# Shaping a nanobody interface against YqfC

The target is sporulation protein YqfC from Clostridium.

Target sequence: MDGKLNRTREAVADTLGIPLEVALDIPKIIIDGNYQIVIENHKGLIVFDENMVVVNSKVGSITLKGRDFKVLFIGGNTLTIGGILESVGYGSNEN

Starting nanobody, numbered sequentially along the chain: DVQLQASGGGSVQAGGSLRLSCVASQNISRFTELGWYRQVPGSQRERVALIIEDFIQYAGSVEGRFTISRDNAKNSIYLQMNNLKPEDSAVYYCRARDWGDYWGQGTQVTVSS

Backbone model:
Amino acid sequence: MDGKLNRTREAVADTLGIPLEVALDIPKIIIDGNYQIVIENHKGLIVFDENMVVVNSKVGSITLKGRDFKVLFIGGNTLTIGGILESVGYGSNEN
Amino acid sequence: DVQLQASGGGSVQAGGSLRLSCVASQNISRFTELGWYRQVPGSQRERVALIIEDFIQYAGSVEGRFTISRDNAKNSIYLQMNNLKPEDSAVYYCRARDWGDYWGQGTQVTVSS
Repeated sequence: MDGKLNRTREAVADTLGIPLEVALDIPKIIIDGNYQIVIENHKGLIVFDENMVVVNSKVGSITLKGRDFKVLFIGGNTLTIGGILESVGYGSNEN
Repeated sequence: DVQLQASGGGSVQAGGSLRLSCVASQNISRFTELGWYRQVPGSQRERVALIIEDFIQYAGSVEGRFTISRDNAKNSIYLQMNNLKPEDSAVYYCRARDWGDYWGQGTQVTVSS
């Protein structure tokens, strides 16, 4: 972690019990095998299709490619997707 | 078990409107995905509209003409179809998903020139 400001934010978040991704306003992606993906602290869905999911975030769009995507849970800033994941990309992963 | 009952189909002239309804046997707030699909004989069933919480997505061919909505108090989802075209003729199905995957029985929409 570069930059004194980010280290200060991290220290404050830890002291207050705030999750790091919320304090830094960044997404957190948790992948179990190839069958479940949790995206925390996202900024909303942009696209949801059977073979592609695009989610907005502070650091750009996040693109999931795969098959048979379904929403297992959505609430707050958390999205849980089931299916068969083939790739994850940031930004210009449209191709 | 979840049952979905679709209704509101019928015959209409091009440019007309129809409102489809789908009533669930369960509280629709339990579902993560609600949607409408359509199928022309000999073709694959295609998605027309989707609701995921506050996110709504339409097929490009119907965007601006169709509106999906939900009424949790009535356990219902709706499809308002305006400016109908002959190519919108199909059997329309509602769908609800959570851990399961549930489909209505369909309602026929026929748009004449």

Every structure and outcome here is a computed prediction, with no laboratory measurement behind it.

## The loops facing the target's strands

Problem: What happens when the starting nanobody takes T32N/W99R, in CDR1 and CDR3?

Solution: The predicted effect is positive, and this variant becomes the working design. Binder Thr32 rests against target Val71 and hydrogen-bonds to its backbone. Asn32 does both and also reaches the backbone of target Leu72, plausibly because its amide can donate and accept hydrogen bonds along a strand edge. Binder Arg99 gives up the tryptophan's contact with Leu72 but keeps the main-chain bond to target Lys70. Since the swaps arrive together, neither can take the credit alone.

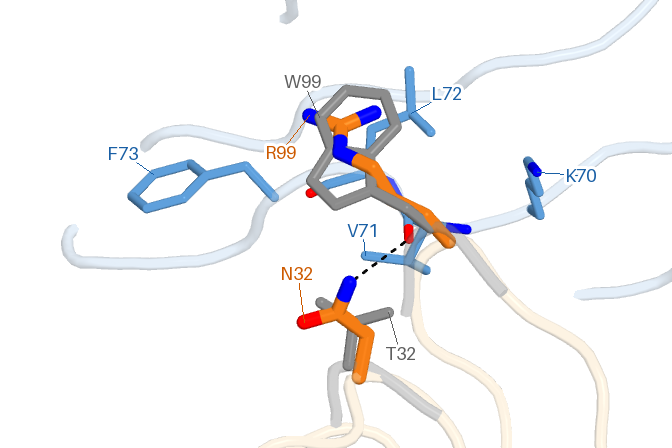
T32N/W99R beside target Lys70, Val71, Leu72 and Phe73, with old side chains in gray, new ones in orange and target residues in blue. The close-ups each come from a single predicted structure, whose polar contacts are dashed; a bond that most other predictions lack is treated as absent in the text.

Problem: How does the working design respond to F55W/R95K, in CDR2 and CDR3?

Solution: It is predicted to bind much more weakly, and the pair is dropped. Binder Phe55 lies across target Leu45, Ile46 and Val47, while binder Arg95 only grazes target Glu50. The variant has no reliable predicted placement, so its contacts are unknown. Tryptophan may be too bulky for this hydrophobic patch, but the lysine could also be responsible.

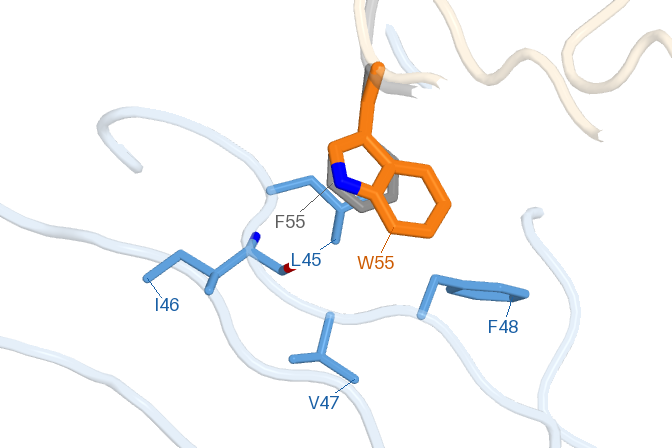
F55W beside target Leu45, Ile46, Val47 and Phe48.

Problem: What about N32S/F55P, which puts smaller residues in CDR1 and CDR2?

Solution: The calculation strongly disfavors it, and the complex becomes uncertain. Serine may be too short to reach the target backbone as binder Asn32 does. Proline removes the aromatic ring lying over target Leu45 to Val47 and restricts the binder's main chain. Either could account for the result.

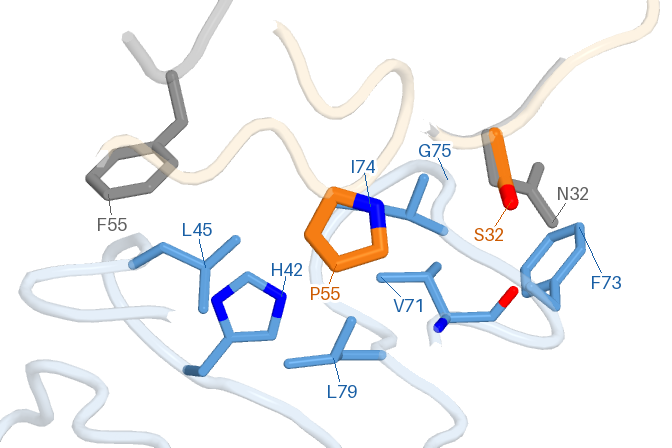
N32S/F55P laid onto the working design's pose, near target Leu45, Val71, Phe73 and Ile74.

## CDR2 and its neighbouring loops

Problem: Does E53K/R99Y, a charge reversal in CDR2 with an aromatic residue in CDR3, help or hurt?

Solution: The predicted effect is negative, so the working design stands. Binder Lys53 leans on target Ile74 just as the glutamate does, probably through the carbon stretch both side chains share. Binder Tyr99, however, makes no consistent contact, and the main-chain bond from Arg99 to target Lys70 is gone. That is the visible loss, though the charge reversal may contribute too.

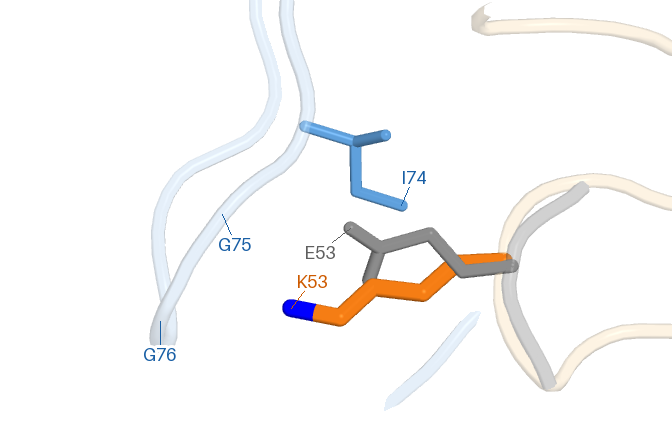
E53K beside target Ile74, Gly75 and Gly76.

Problem: Suppose position 53 keeps its charge and loses one methylene group. How does E53D fare?

Solution: This variant is expected to be a much weaker binder, and it cannot be placed with confidence. Binder Glu53 touches hydrophobic Ile74 on the target. Aspartate offers less carbon surface and may bring its charge too near that residue. As lysine preserves the contact, length seems to matter here, although one contact hardly explains so large an effect.

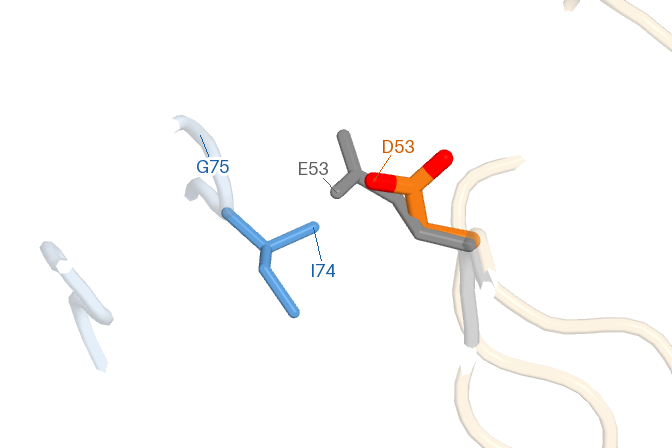
E53D beside target Ile74 and Gly75.

Problem: What does an aromatic ring do one position earlier in CDR2, with I52F?

Solution: The swap is predicted to destabilize the complex severely. Binder Ile52 nestles among target Leu45, Phe48, Val71 and Ile74, bridging the two stretches of chain that form the site. With phenylalanine, no dependable arrangement emerges. A broad, rigid ring probably fits poorly where a compact branched side chain sits.

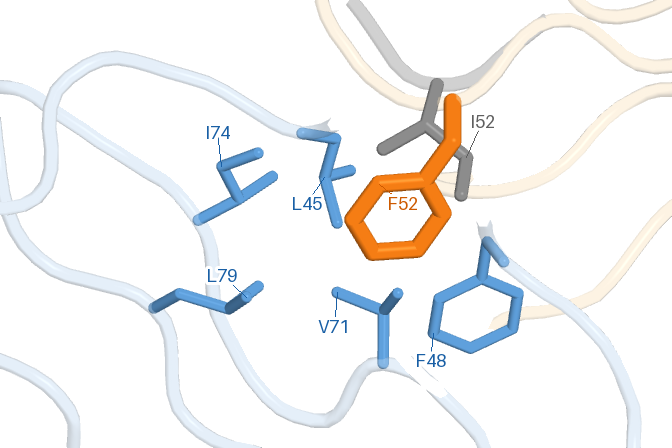
I52F laid onto the working design's pose, among target Leu45, Phe48, Val71, Ile74 and Leu79.

Problem: What follows from changing CDR3 at two places, with R95S/D98E?

Solution: The predicted effect is strongly negative, and the binding geometry is left unresolved. In the working design, binder Arg95 merely brushes target Glu50, and binder Asp98 is only marginally in touch with target Val71. Such faint contacts do not explain the result. One or both residues may help shape the loop.

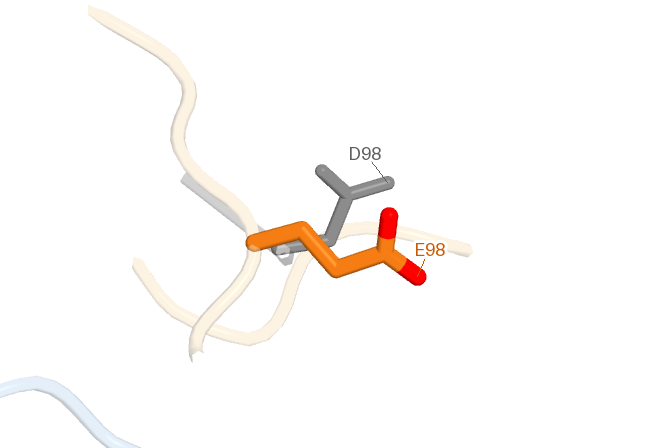
D98E laid onto the working design's pose, with no target residue near enough to be drawn.

Problem: N32L/I52T makes a CDR1 position greasier and a CDR2 position more polar. Is that a good trade?

Solution: The variant is predicted to bind far more weakly, with no trustworthy pose. Leucine lacks the amide with which binder Asn32 bonds to the backbone of target Val71 and Leu72. Threonine shrinks binder position 52 and brings a hydroxyl into a hydrophobic cluster. Both look like mismatches, but their costs cannot be separated.

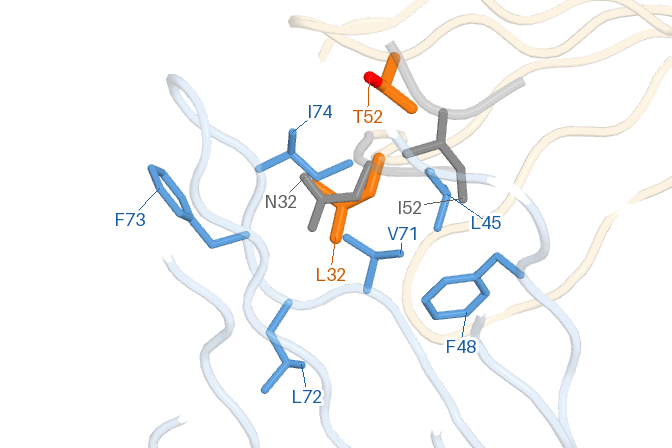
N32L/I52T near target Leu45, Phe48, Val71, Leu72 and Ile74.

Problem: Can another hydrophobic residue serve at CDR2 position 55, as in F55I?

Solution: The calculation disfavors this by a wide margin. The binder loses the flat ring covering target Leu45, Ile46 and Val47, and its position becomes uncertain. This swap stands alone, so hydrophobicity is evidently not enough. Phenylalanine's particular size and shape probably matter, which also fits the tryptophan and proline rounds.

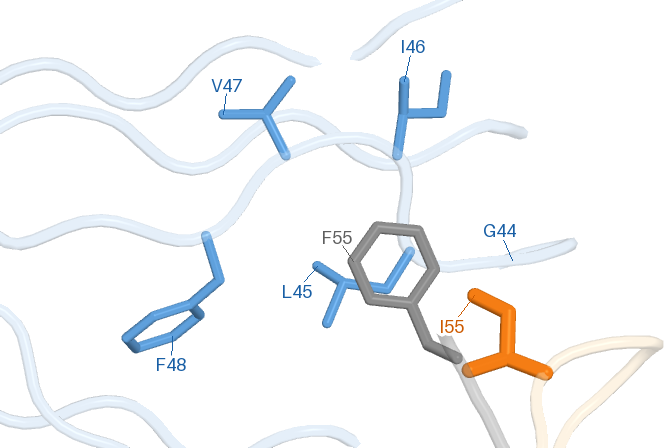
F55I beside target Gly44, Leu45, Ile46, Val47 and Phe48.

Problem: How does a flexible, unbranched side chain do in CDR2, with I52M?

Solution: The expected result is a weaker binder. Binder Met52 still meets target Phe48 and Val71, but loses the isoleucine's contacts with Leu45 and Ile74. Flexibility may let methionine settle where phenylalanine cannot, while leaving it unable to fill the space as the branched residue does.

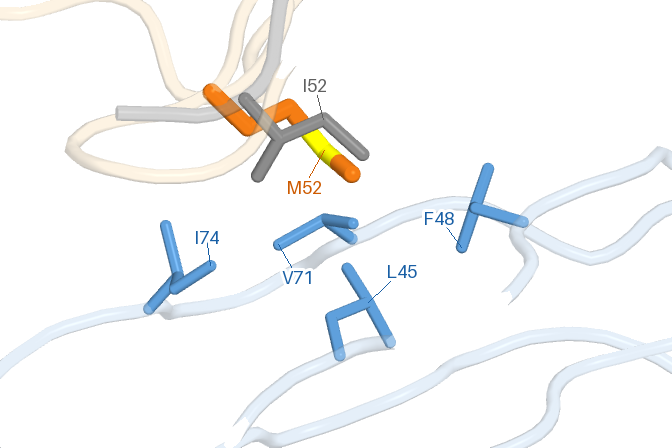
I52M among target Leu45, Phe48, Val71 and Ile74.

Problem: What is the effect of trimming a CDR1 side chain to a methyl group, with E33A?

Solution: It is predicted to destabilize the complex. Binder Glu33 lies against target Phe48 and Val71 and hydrogen-bonds to the Val71 backbone, whereas alanine makes no lasting contact. Neighbouring binder Asn32 also loses its bond to that backbone. The glutamate therefore seems both to engage the strand and to help position its neighbour.

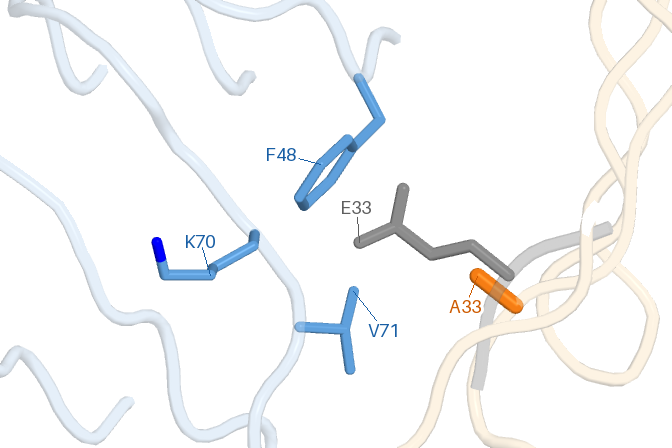
E33A near target Phe48, Lys70 and Val71.

Problem: Tyrosine is common in antibody binding sites. What does Q57Y do in CDR2?

Solution: Predicted binding is much weaker, and no convincing complex forms in the calculation. Binder Gln57 hydrogen-bonds to target Asp49 and to the backbone of target Phe48. Tyrosine can form hydrogen bonds too, but its hydroxyl sits at the end of a rigid ring and probably cannot match the amide's geometry.

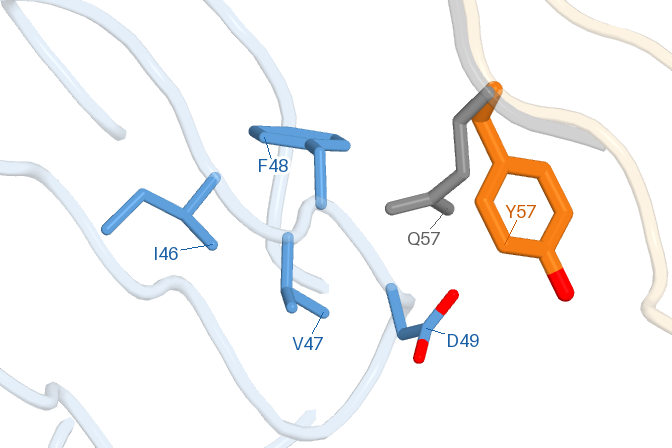
Q57Y laid onto the working design's pose, beside target Ile46, Val47, Phe48 and Asp49.

Problem: How does I52V/R99F, a smaller branched residue in CDR2 and a ring in CDR3, compare with the working design?

Solution: It is heavily disfavored by the calculation, and its contacts cannot be read reliably. Valine may underfill the space that binder Ile52 occupies between target Leu45, Phe48, Val71 and Ile74. Phenylalanine might disturb the main-chain bond from binder position 99 to target Lys70. Aromaticity alone would not explain that, since the original tryptophan makes this bond.

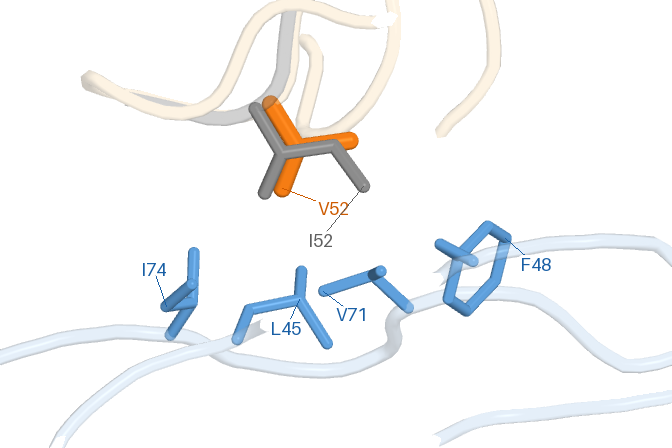
I52V among target Leu45, Phe48, Val71 and Ile74.

## CDR3 and CDR1

Problem: What happens at the base of CDR3 with R95Y alone?

Solution: A large loss of affinity is predicted, and the pose becomes doubtful. Binder Arg95 has only a glancing contact with target Glu50, which explains little. Yet the lysine, serine and tyrosine variants all fare badly, and this round isolates the position. The arginine may support the nanobody's own structure.

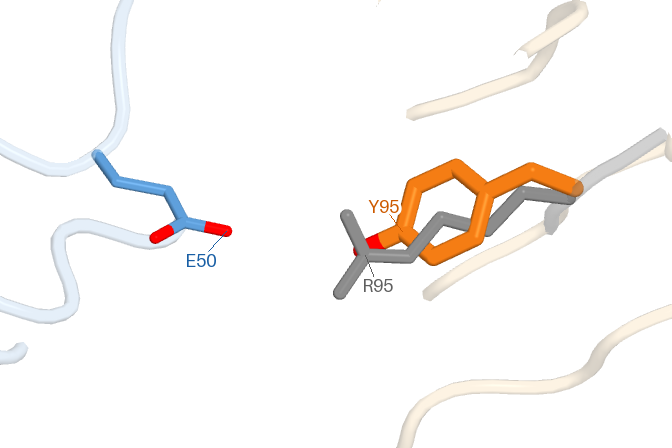
R95Y laid onto the working design's pose, near target Glu50.

Problem: And what of another CDR3 arginine, changed by R97A?

Solution: This variant is predicted to bind more tightly and becomes the working design. Binder Arg97 presses against target Lys70, putting like charges together. Ala97 scarcely reaches the lysine, while binder Asp98 and Gly100 now form main-chain hydrogen bonds to it. Removing bulk and positive charge plausibly lets the loop settle against the target, so giving up a contact can pay.

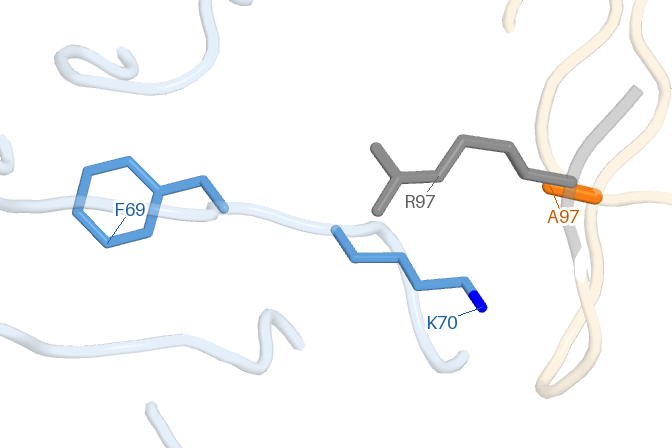
R97A beside target Phe69 and Lys70.

Problem: N32D keeps the shape of a CDR1 side chain and adds a charge. What results?

Solution: The predicted effect is sharply negative, with no secure placement, and the swap is discarded. Binder Asn32 bonds to the backbone of target Val71 and Leu72. Aspartate normally cannot donate a side-chain hydrogen bond, and its charge could repel backbone carbonyls or neighbouring binder Glu33. The original threonine, like asparagine, is a neutral donor.

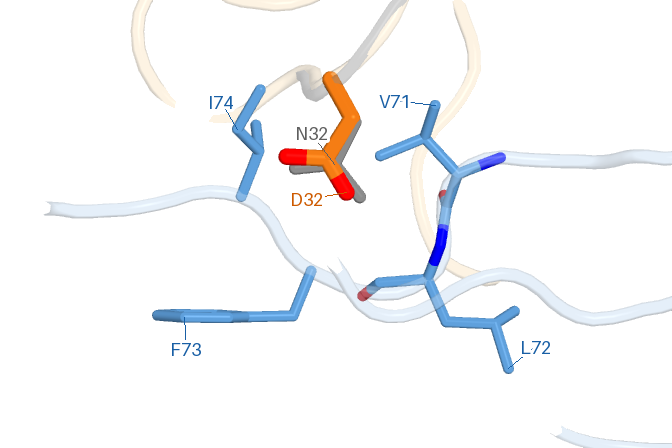
N32D laid onto the working design's pose, beside target Val71, Leu72, Phe73 and Ile74.

## What this target wants

The best design overall carries T32N/R97A/W99R. It is predicted to bind far more tightly than the starting nanobody, with a confidently modelled interface.

Final sequence: DVQLQASGGGSVQAGGSLRLSCVASQNISRFNELGWYRQVPGSQRERVALIIEDFIQYAGSVEGRFTISRDNAKNSIYLQMNNLKPEDSAVYYCRAADRGDYWGQGTQVTVSS

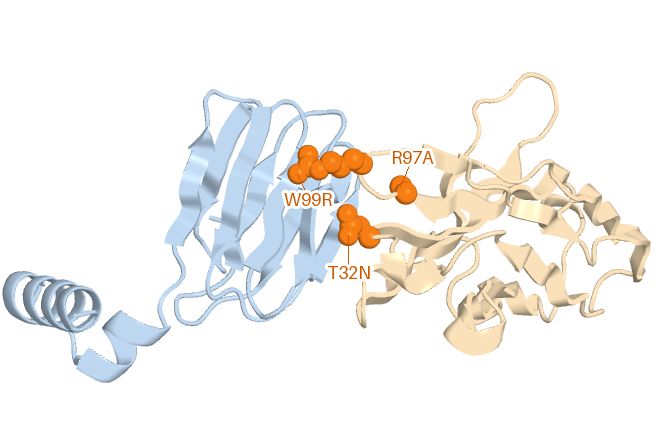
The whole final complex, with the target in pale blue, the binder in pale orange and the T32N/R97A/W99R side chains as orange spheres.

The predictions favor closely fitted side chains on the target's hydrophobic surface. Binder position 52 needs isoleucine's size and branching among target Leu45, Phe48, Val71 and Ile74, and position 55 needs phenylalanine's shape over target Leu45 to Val47. Glutamate at binder position 53 reaches target Ile74. Binder Leu50 adds contact with target Phe48, though it is never varied.

Along the target's strands, the calculations favor well-placed polar groups: a neutral donor such as asparagine at binder position 32, with Glu33 beside it, against the backbone around target Val71, and Gln57 facing target Phe48 and Asp49. The untested framework residue Arg47 also bonds to the Phe48 backbone and forms a salt bridge with Asp49.

Near target Lys70, the predictions favor a small, uncharged residue at binder position 97, with the main chain of binder Asp98, Arg99 and Gly100 making the hydrogen bonds. They argue against reshaping binder Ile52 or Phe55, shortening Glu33 or Glu53, placing aspartate at 32 or tyrosine at 57, and replacing Arg95 merely because it makes so little contact.